# Mutating a minibinder against a Kitasatospora DUF4253 protein

The target was a DUF4253 domain-containing protein from Kitasatospora.

Target sequence: MGYHGWWMLGVVPDGAAAAVRWPGRPAGAAASLAWWREHPGADRERLRVLFESWGHEEGEEEQLDETRWELLRMLEGRPEQERWAFGVRKAFPFHALAFALGPDGVERLPGWAGEFVWDAGQVRERLPEVEAVLGVTGAAREAAFGRAAEWLAGVGDGDGQVAELFEEPLRVLRAAARAGEGAMGVEMVF

Starting binder, the first template: MSIEDQLLDSQEEYVEEAIEELEERGIENVEEIKEFFRDILEYGRKRNDVEAVFELAKLIRRIFR

The predicted pose of the binder on its target:
């Protein structure tokens, strides 16, 4: 019996970041990236273990689930162009993106492991960096998409939709910037 | 397809797999359990209530994992 890991992003009110009190990066985040940088040839199995360590402790995850639902409820009724969801069987979608980008790309993305809540100022200030990380073109795009597809195939979910992992987060953040609003991302099992 | 529909489809797949597992284990009251699970799935789809179905799926995950 399996589960689907879902990554969900959307536009939220400017006040959401203050109201929700997202905890930020877990204590082990920097160490995990440092380890990855020191092991650039780490194989798939080692990276799988590393990526799976990016979650929070079980008790913290239960508390975070309440916060994740608070954010998701803010997406109710939003136009589809202001929201996005992506599901992967038996894995989290962000891991495919992480494999494609490497530790430097992951470090430059919002929040941690795909989860964040930004007010409108943060969206405006930080969107250019997200554009630089995800807005790959040409040969770099082909290579990054190939790595993401390779990761998904390895968990038994290889299809041709890896472009969404790069393009849709940018679409949502751009929509938030245009509206002068905040943005959120969460990963949950459904 | 809306995000809510996508999440409900994912949950339905998970719940149906759980039903198959219960049948394979030979649970005596499996037909009552199937009816209950499917009633909740139907409720969630009709009301677009992803959270109600998520709570069922969470309970199932605790039972099997």
């Amino acid at each position: 019996m399996g589960y689907h890991g879902w990554w969900m992003l959307g536009v939220v009110p400017d006040g959401a970041a203050a109201a929700v009190r997202w905890p930020g990066r877990p204590a082990g985040a920097a160490a995990s990236l440092a380890w990855w940088r020191e092991h650039p040839g780490a194989d798939r199995e080692r990276l799988r273990v590393l990526f799976e360590s990016w979650g929070h402790e079980e008790g913290e995850e239960e508390q975070l689930d309440e916060t994740r639902w608070e954010l998701l409820r803010m997406l109710e009724g939003r136009p589809e162009q202001e929201r996005w969801a992506f599901g992967v069987r038996k894995a989290f979608p962000f891991h495919a993106l992480a494999f494609a980008l490497g530790p430097d790309g992951v470090e430059r993305l919002p929040g941690w492991a795909g989860e964040f809540v930004w007010d409108a100022g943060q969206v405006r200030e930080r969107l250019p960096e997200v554009e630089a990380v995800l807005g790959v073109t040409g040969a770099a795009r082909e290579a990054a998409f190939g790595r993401a597809a390779e990761w998904l195939a390895g968990v038994g979910d290889g299809d041709g939709q890896v472009a969404e992992l790069f393009e849709e987060p940018l679409r949502v953040l751009r929509a938030a910037a245009r509206a002068g609003e905040g943005a959120m991302g969460v990963e949950m099992v459904f | 397809m809306s995000i809510e529909d996508q999440l409900l489809d994912s949950q339905e797949e998970y719940v149906e797999e759980a039903i198959e597992e219960l049948e394979e284990r030979g649970i005596e009251n499996v037909e009552e359990i199937k009816e209950f699970f499917r009633d909740i799935l139907e409720y969630g789809r009709k009301r677009n209530d992803v959270e109600a179905v998520f709570e069922l799926a969470k309970l199932i995950r605790r039972i099997f994992r």

All structures and binding effects here were computed, and would need experiments to confirm them.

## The tip of helix 1

The binder mutation Ile3→Arg probably made a much worse binder. Ile3, near the start of helix 1, had packed against Arg83, Trp84 and Ala85 on a target strand, and the mutant had no reliably modelled pose. A compact hydrophobic side chain seemed to suit this spot better than a long cation beside the target's own arginine.

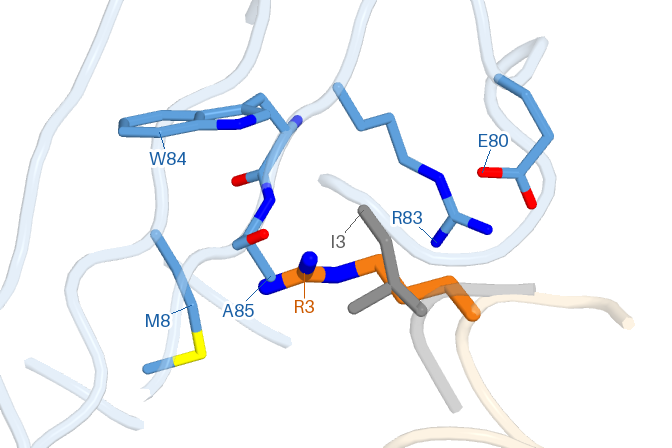
Ile3→Arg laid onto the template's pose near target Arg83, Trp84 and Ala85, with the old side chain gray, the new one orange and target residues blue. Only one of the repeated predictions is pictured each time, with dashes for its possible hydrogen bonds; the text counts only contacts that most of the models share.

With Ile3→Glu and Glu17→Arg together, predicted affinity fell far below the template's, and the complex could not be modelled with confidence. Farther along helix 1, Glu17 had touched target Met1, hydrogen-bonded to the backbone of target Gly2 and formed a salt bridge with target Arg89. Arginine would face a like charge there, though this mutant could not separate that cost from the loss of Ile3.

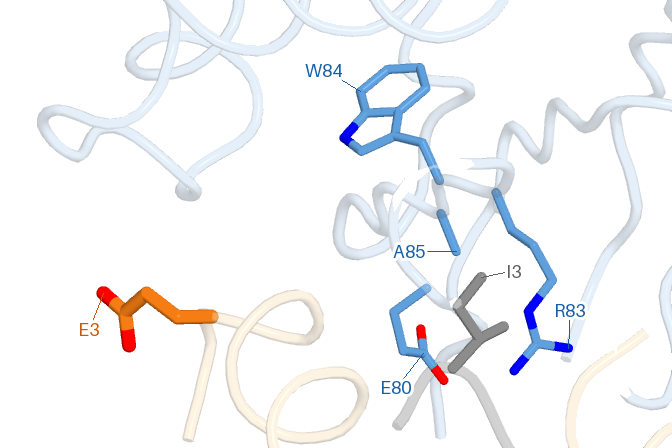
Ile3→Glu laid onto the template's pose, with target Glu80, Arg83, Trp84 and Ala85.

In this binder, Glu4→Pro with Arg62→Glu was predicted to reduce binding sharply. Glu4 had formed a salt bridge with target Arg83, despite lying near target Glu80, while Arg62 on helix 3 had only grazed target Glu62. No dependable pose emerged. Proline cannot make that salt bridge, and the new glutamate would approach another acid, so either could have hurt.

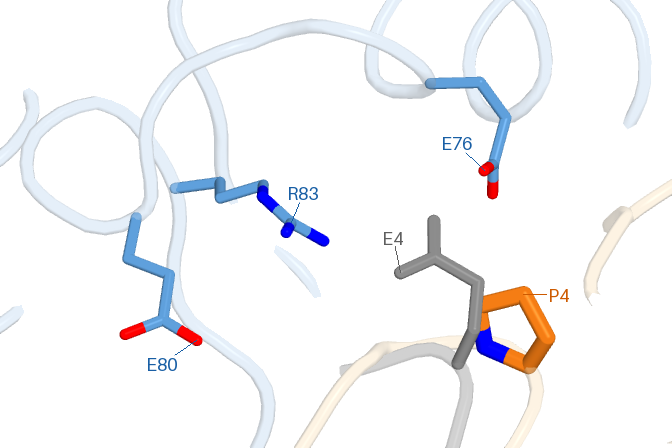
Glu4→Pro with target Glu76, Glu80 and Arg83.

The single Ile3→Glu mutant showed greatly reduced predicted binding. Its placement on the target was uncertain, so this mutation was damaging even with Glu17 intact. An acid might have been expected to pair with target Arg83, but both charges had now fared badly at position 3, suggesting that isoleucine's hydrophobic packing was what counted.

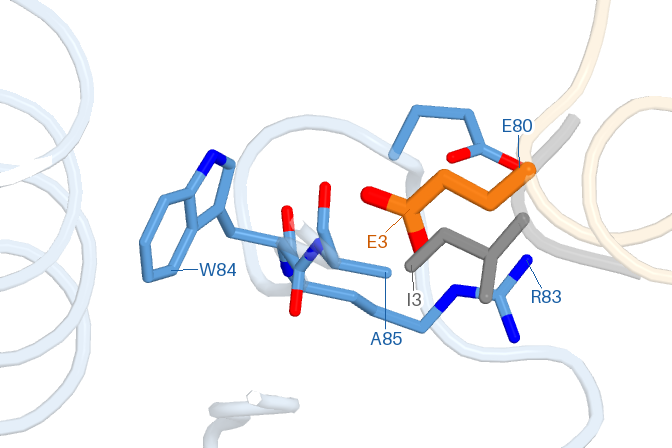
Ile3→Glu alone, laid onto the template's pose beside target Arg83, Trp84 and Ala85.

## Along the face of helix 1

Ser10→Tyr came with a predicted loss of affinity. The binder's serine had packed against target Trp6 and hydrogen-bonded to both it and target His4. Tyrosine touched both residues but made neither bond, probably because its hydroxyl sits too far from the backbone. The extra bulk did not make up for that.

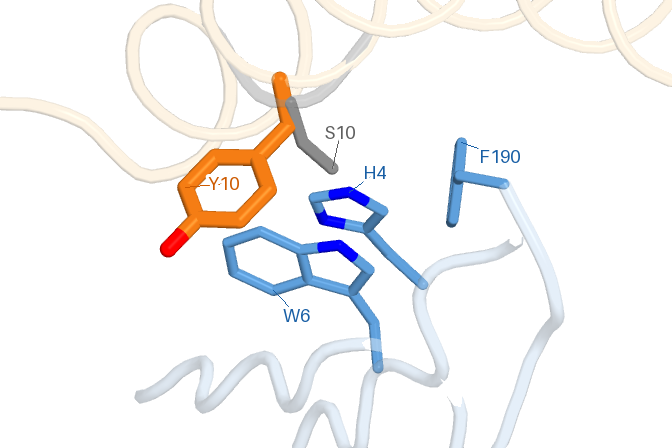
Ser10→Tyr with target His4, Trp6 and Phe190.

For Glu4→Ser with Phe64→Val, the prediction was a large loss. Serine gave up the charge that had paired with target Arg83, and valine shortened a helix 3 side chain that had rested on target Met1. With two changes and no trustworthy pose, the cost could not be assigned to either.

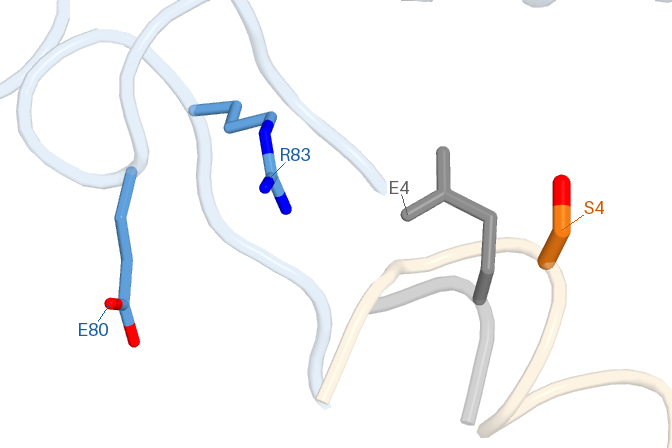
Glu4→Ser with target Glu80 and Arg83.

The pair Leu7→Met and Ser10→Thr probably made a far weaker binder. Leu7 had nestled against target Trp6, Met8 and Phe190, one helical turn from Ser10 and its hydrogen bonds. Both swaps were chemically mild, yet the mutant found no convincing pose. This patch may be sensitive to shape: methionine is longer and more flexible than leucine, and threonine adds a methyl beside the hydroxyl.

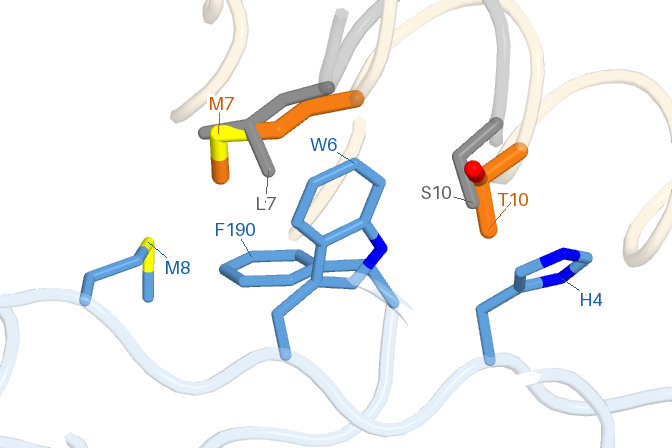
Leu7→Met and Ser10→Thr with target His4, Trp6, Met8 and Phe190.

## Helix 3 and the hydrophobic patches

In silico, Asp39→Asn with Glu51→Arg improved affinity over the template. Position 39, on helix 2, had no lasting target contact before or after. On helix 3, Glu51 had packed against target Trp69 and paired with target Arg73; arginine kept the packing and paired with target Glu66 instead. Elsewhere, the binder's Glu17 lost its salt bridge to target Arg89.

A cation may suit this largely acidic target helix, although neither mutation was tested alone. Both were carried into the new template.

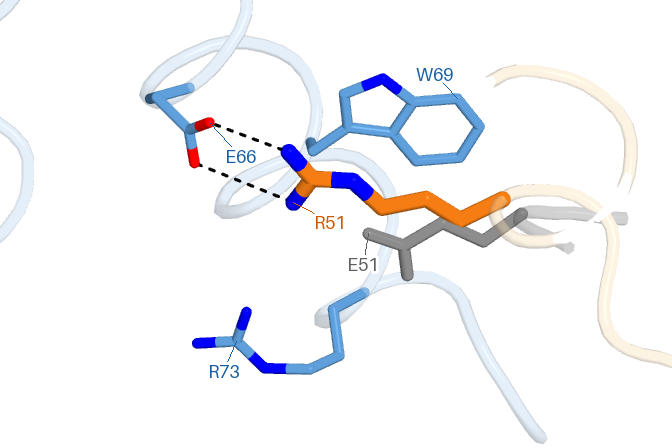
Glu51→Arg with target Glu66, Trp69 and Arg73.

In that template, Ile3→Asn with Gln6→Leu was predicted to weaken binding severely. Ile3 had lain against the target strand around Ala85, and Gln6 against target Trp6; the mutant's pose was unresolved. Another polar replacement at position 3 fitted the earlier pattern, but the leucine's own effect remained unknown.

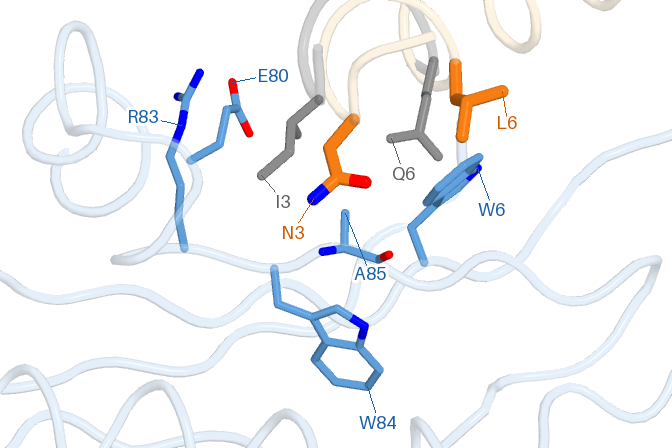
Ile3→Asn and Gln6→Leu laid onto the template's pose, with target Trp6, Arg83, Trp84 and Ala85.

The Leu7→Val, Val50→Phe mutant showed much poorer computed binding. Valine at position 7 still reached target Trp6, Met8 and Phe190. On helix 3, Val50 had touched target Trp69 and Phe190, whereas phenylalanine touched only Trp69. The binder's Tyr14 gained contact with target Phe190, and its Arg61 hydrogen-bonded to the backbone of target Val189. Shrinking one side chain and enlarging the other may have spoiled the fit, but the contacts did not explain so large a drop.

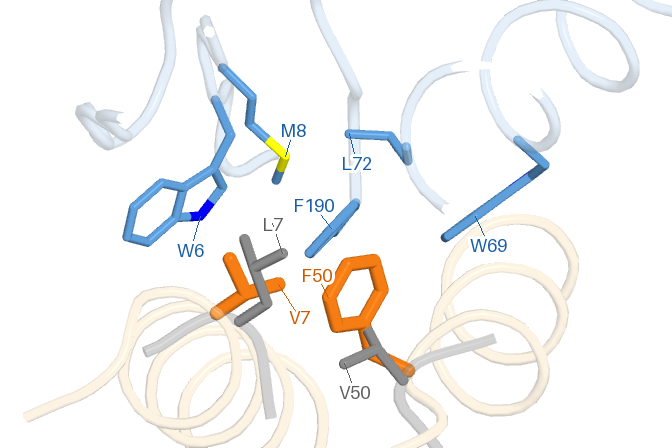
Leu7→Val and Val50→Phe with target Trp6, Met8, Trp69, Leu72 and Phe190.

Ile3→Lys with Phe54→Trp brought a steep predicted drop in affinity. Phe54, in the middle of helix 3, had packed against target Trp69, Met188 and Phe190, and no firm pose was found for the mutant. Tryptophan might have crowded that site, but putting a charge in place of Ile3 could have been enough by itself.

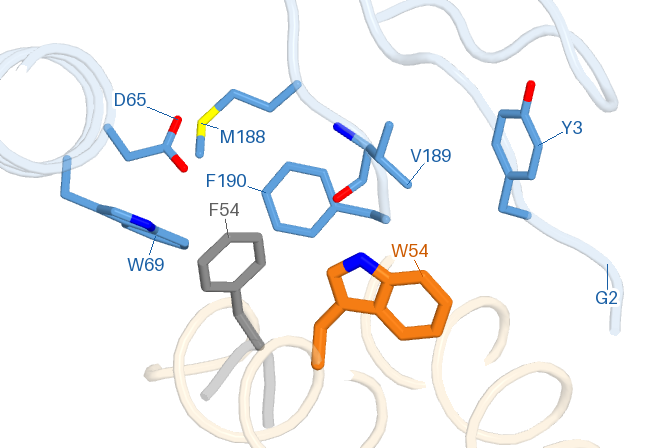
Phe54→Trp laid onto the template's pose, with nearby target residues including Trp69, Met188 and Phe190.

## Around the target's two termini

For Glu17→Gln with Ala57→Ile, the prediction was a gain. Glutamine lost the hydrogen bond to target Gly2 and only brushed target Met1, Gly2 and His4. Ala57 on helix 3 had made no consistent contact, while isoleucine just reached Val189 and Phe190 at the target's C-terminus. The binder's Glu13 also gained packing on target His4, its Phe54 met target Asp65, and its Glu4 no longer sat close to target Glu80.

The larger hydrophobic side chain may have filled spare room, though such light contacts left the cause uncertain. This double mutant became the template.

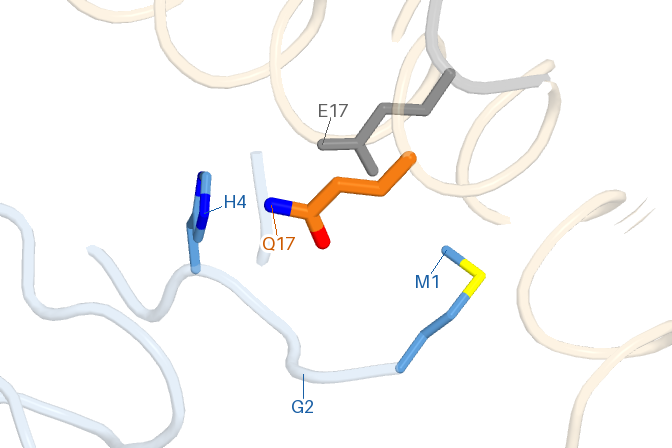
Glu17→Gln with target Met1, Gly2 and His4.

Gln11→Met with Ala18→Gly, both on helix 1, probably gave a much worse binder. Methionine kept Gln11's packing on target Phe190, but the hydrogen bond between their backbones disappeared. Glycine scarcely reached target Met1, where alanine had packed. The binder's Ser10 and Tyr14 gained contact with target Phe190, while its Val50, Phe54 and Arg61 lost contacts with target Phe190, Asp65 and Val189, respectively. Glycine tends to destabilize helices and may have disturbed the fit, but either mutation could have contributed.

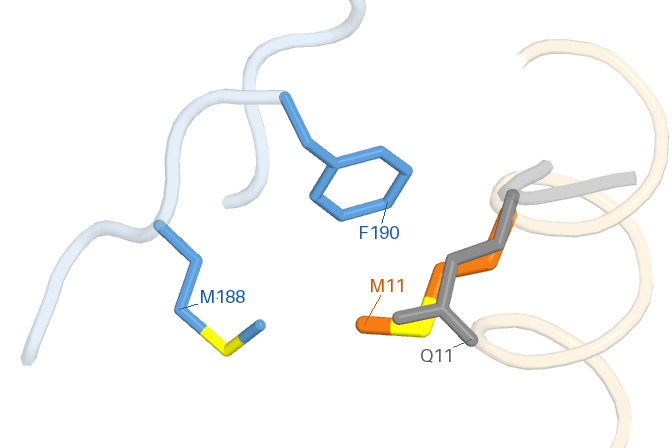
Gln11→Met with target Met188 and Phe190.

In silico, the reversion Gln17→Glu raised affinity above the template's. Where glutamine had made glancing contacts, glutamate packed on target Met1, hydrogen-bonded to target His4 and the Gly2 backbone, and formed a salt bridge with target Arg89. The binder's Glu13 gave up its own contacts with those histidine and arginine residues, and Ile3 lost target Trp84. Meanwhile, binder Tyr14 gained target His4 and Val189, and binder Ile60 reached target Met1.

A negative charge evidently suited this site, and Glu17 was kept. The new template differed from the one before the Glu17→Gln, Ala57→Ile pair only by Ile57, which pointed to the isoleucine as the source of that earlier gain.

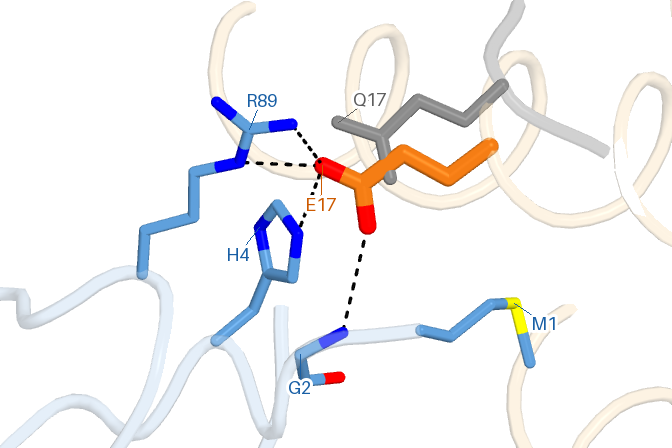
Gln17→Glu with target Met1, Gly2, His4 and Arg89.

## The target's acidic helix

In this binder, Lys58→Glu was predicted to reduce binding drastically. Lys58 on helix 3 had formed a salt bridge with target Asp65, whereas glutamate held no stable contact. Helix 1 was affected too: Ser10 lost a backbone hydrogen bond to target His4, and Tyr14 lost target His4 and Val189. New contacts from binder Ile3, Glu13 and Tyr14 to target Trp84, Arg89 and Gly2, respectively, did not compensate. The likely cause was replacing attraction with repulsion along an acidic surface.

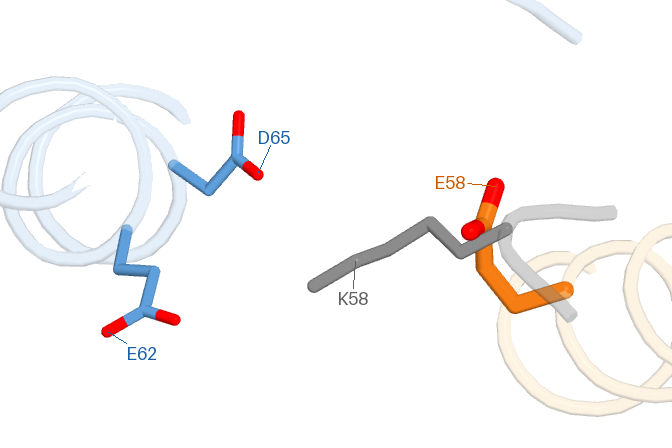
Lys58→Glu with target Glu62 and Asp65.

## What this target wants from a binder

The best design carried Asp39→Asn, Glu51→Arg and Ala57→Ile. It was predicted to bind far better than the starting binder, with a confidently modelled interface.

Final sequence: MSIEDQLLDSQEEYVEEAIEELEERGIENVEEIKEFFRNILEYGRKRNDVRAVFELIKLIRRIFR

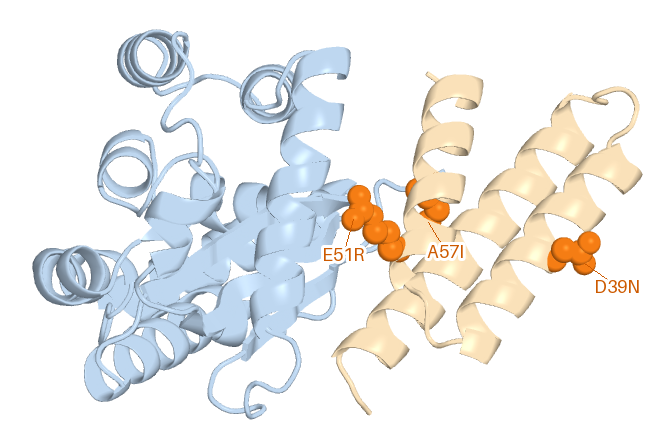
The final complex, with the target pale blue, the binder pale orange and side chains that differ from the start as orange spheres.

On binder helix 1, the predictions favored hydrophobic Ile3 against target Arg83 and Ala85, a small hydrogen-bonding Ser10 beside target His4 and Trp6, and acidic Glu17 facing target Arg89. Leu7 packed on target Trp6, Met8 and Phe190, and Glu4 paired with target Arg83, though both were only changed alongside other residues.

On helix 3, they favored hydrophobic side chains around target Phe190, supplied by Val50, Phe54 and Ile57, and positive charge toward the target's acidic helix. Lys58, paired with target Asp65, had the most direct support. Arg51 paired with target Glu66 despite the nearby Arg73, and the binder's Arg62 and Arg65 both reached target Glu58.

The predictions argued against a charge at binder position 3, a bulky ring at 10, a neutral amide at 17 and an acid at 58. With less certainty, they also disfavored reshaping the side chains that already fitted around target Trp6, Trp69 and Phe190.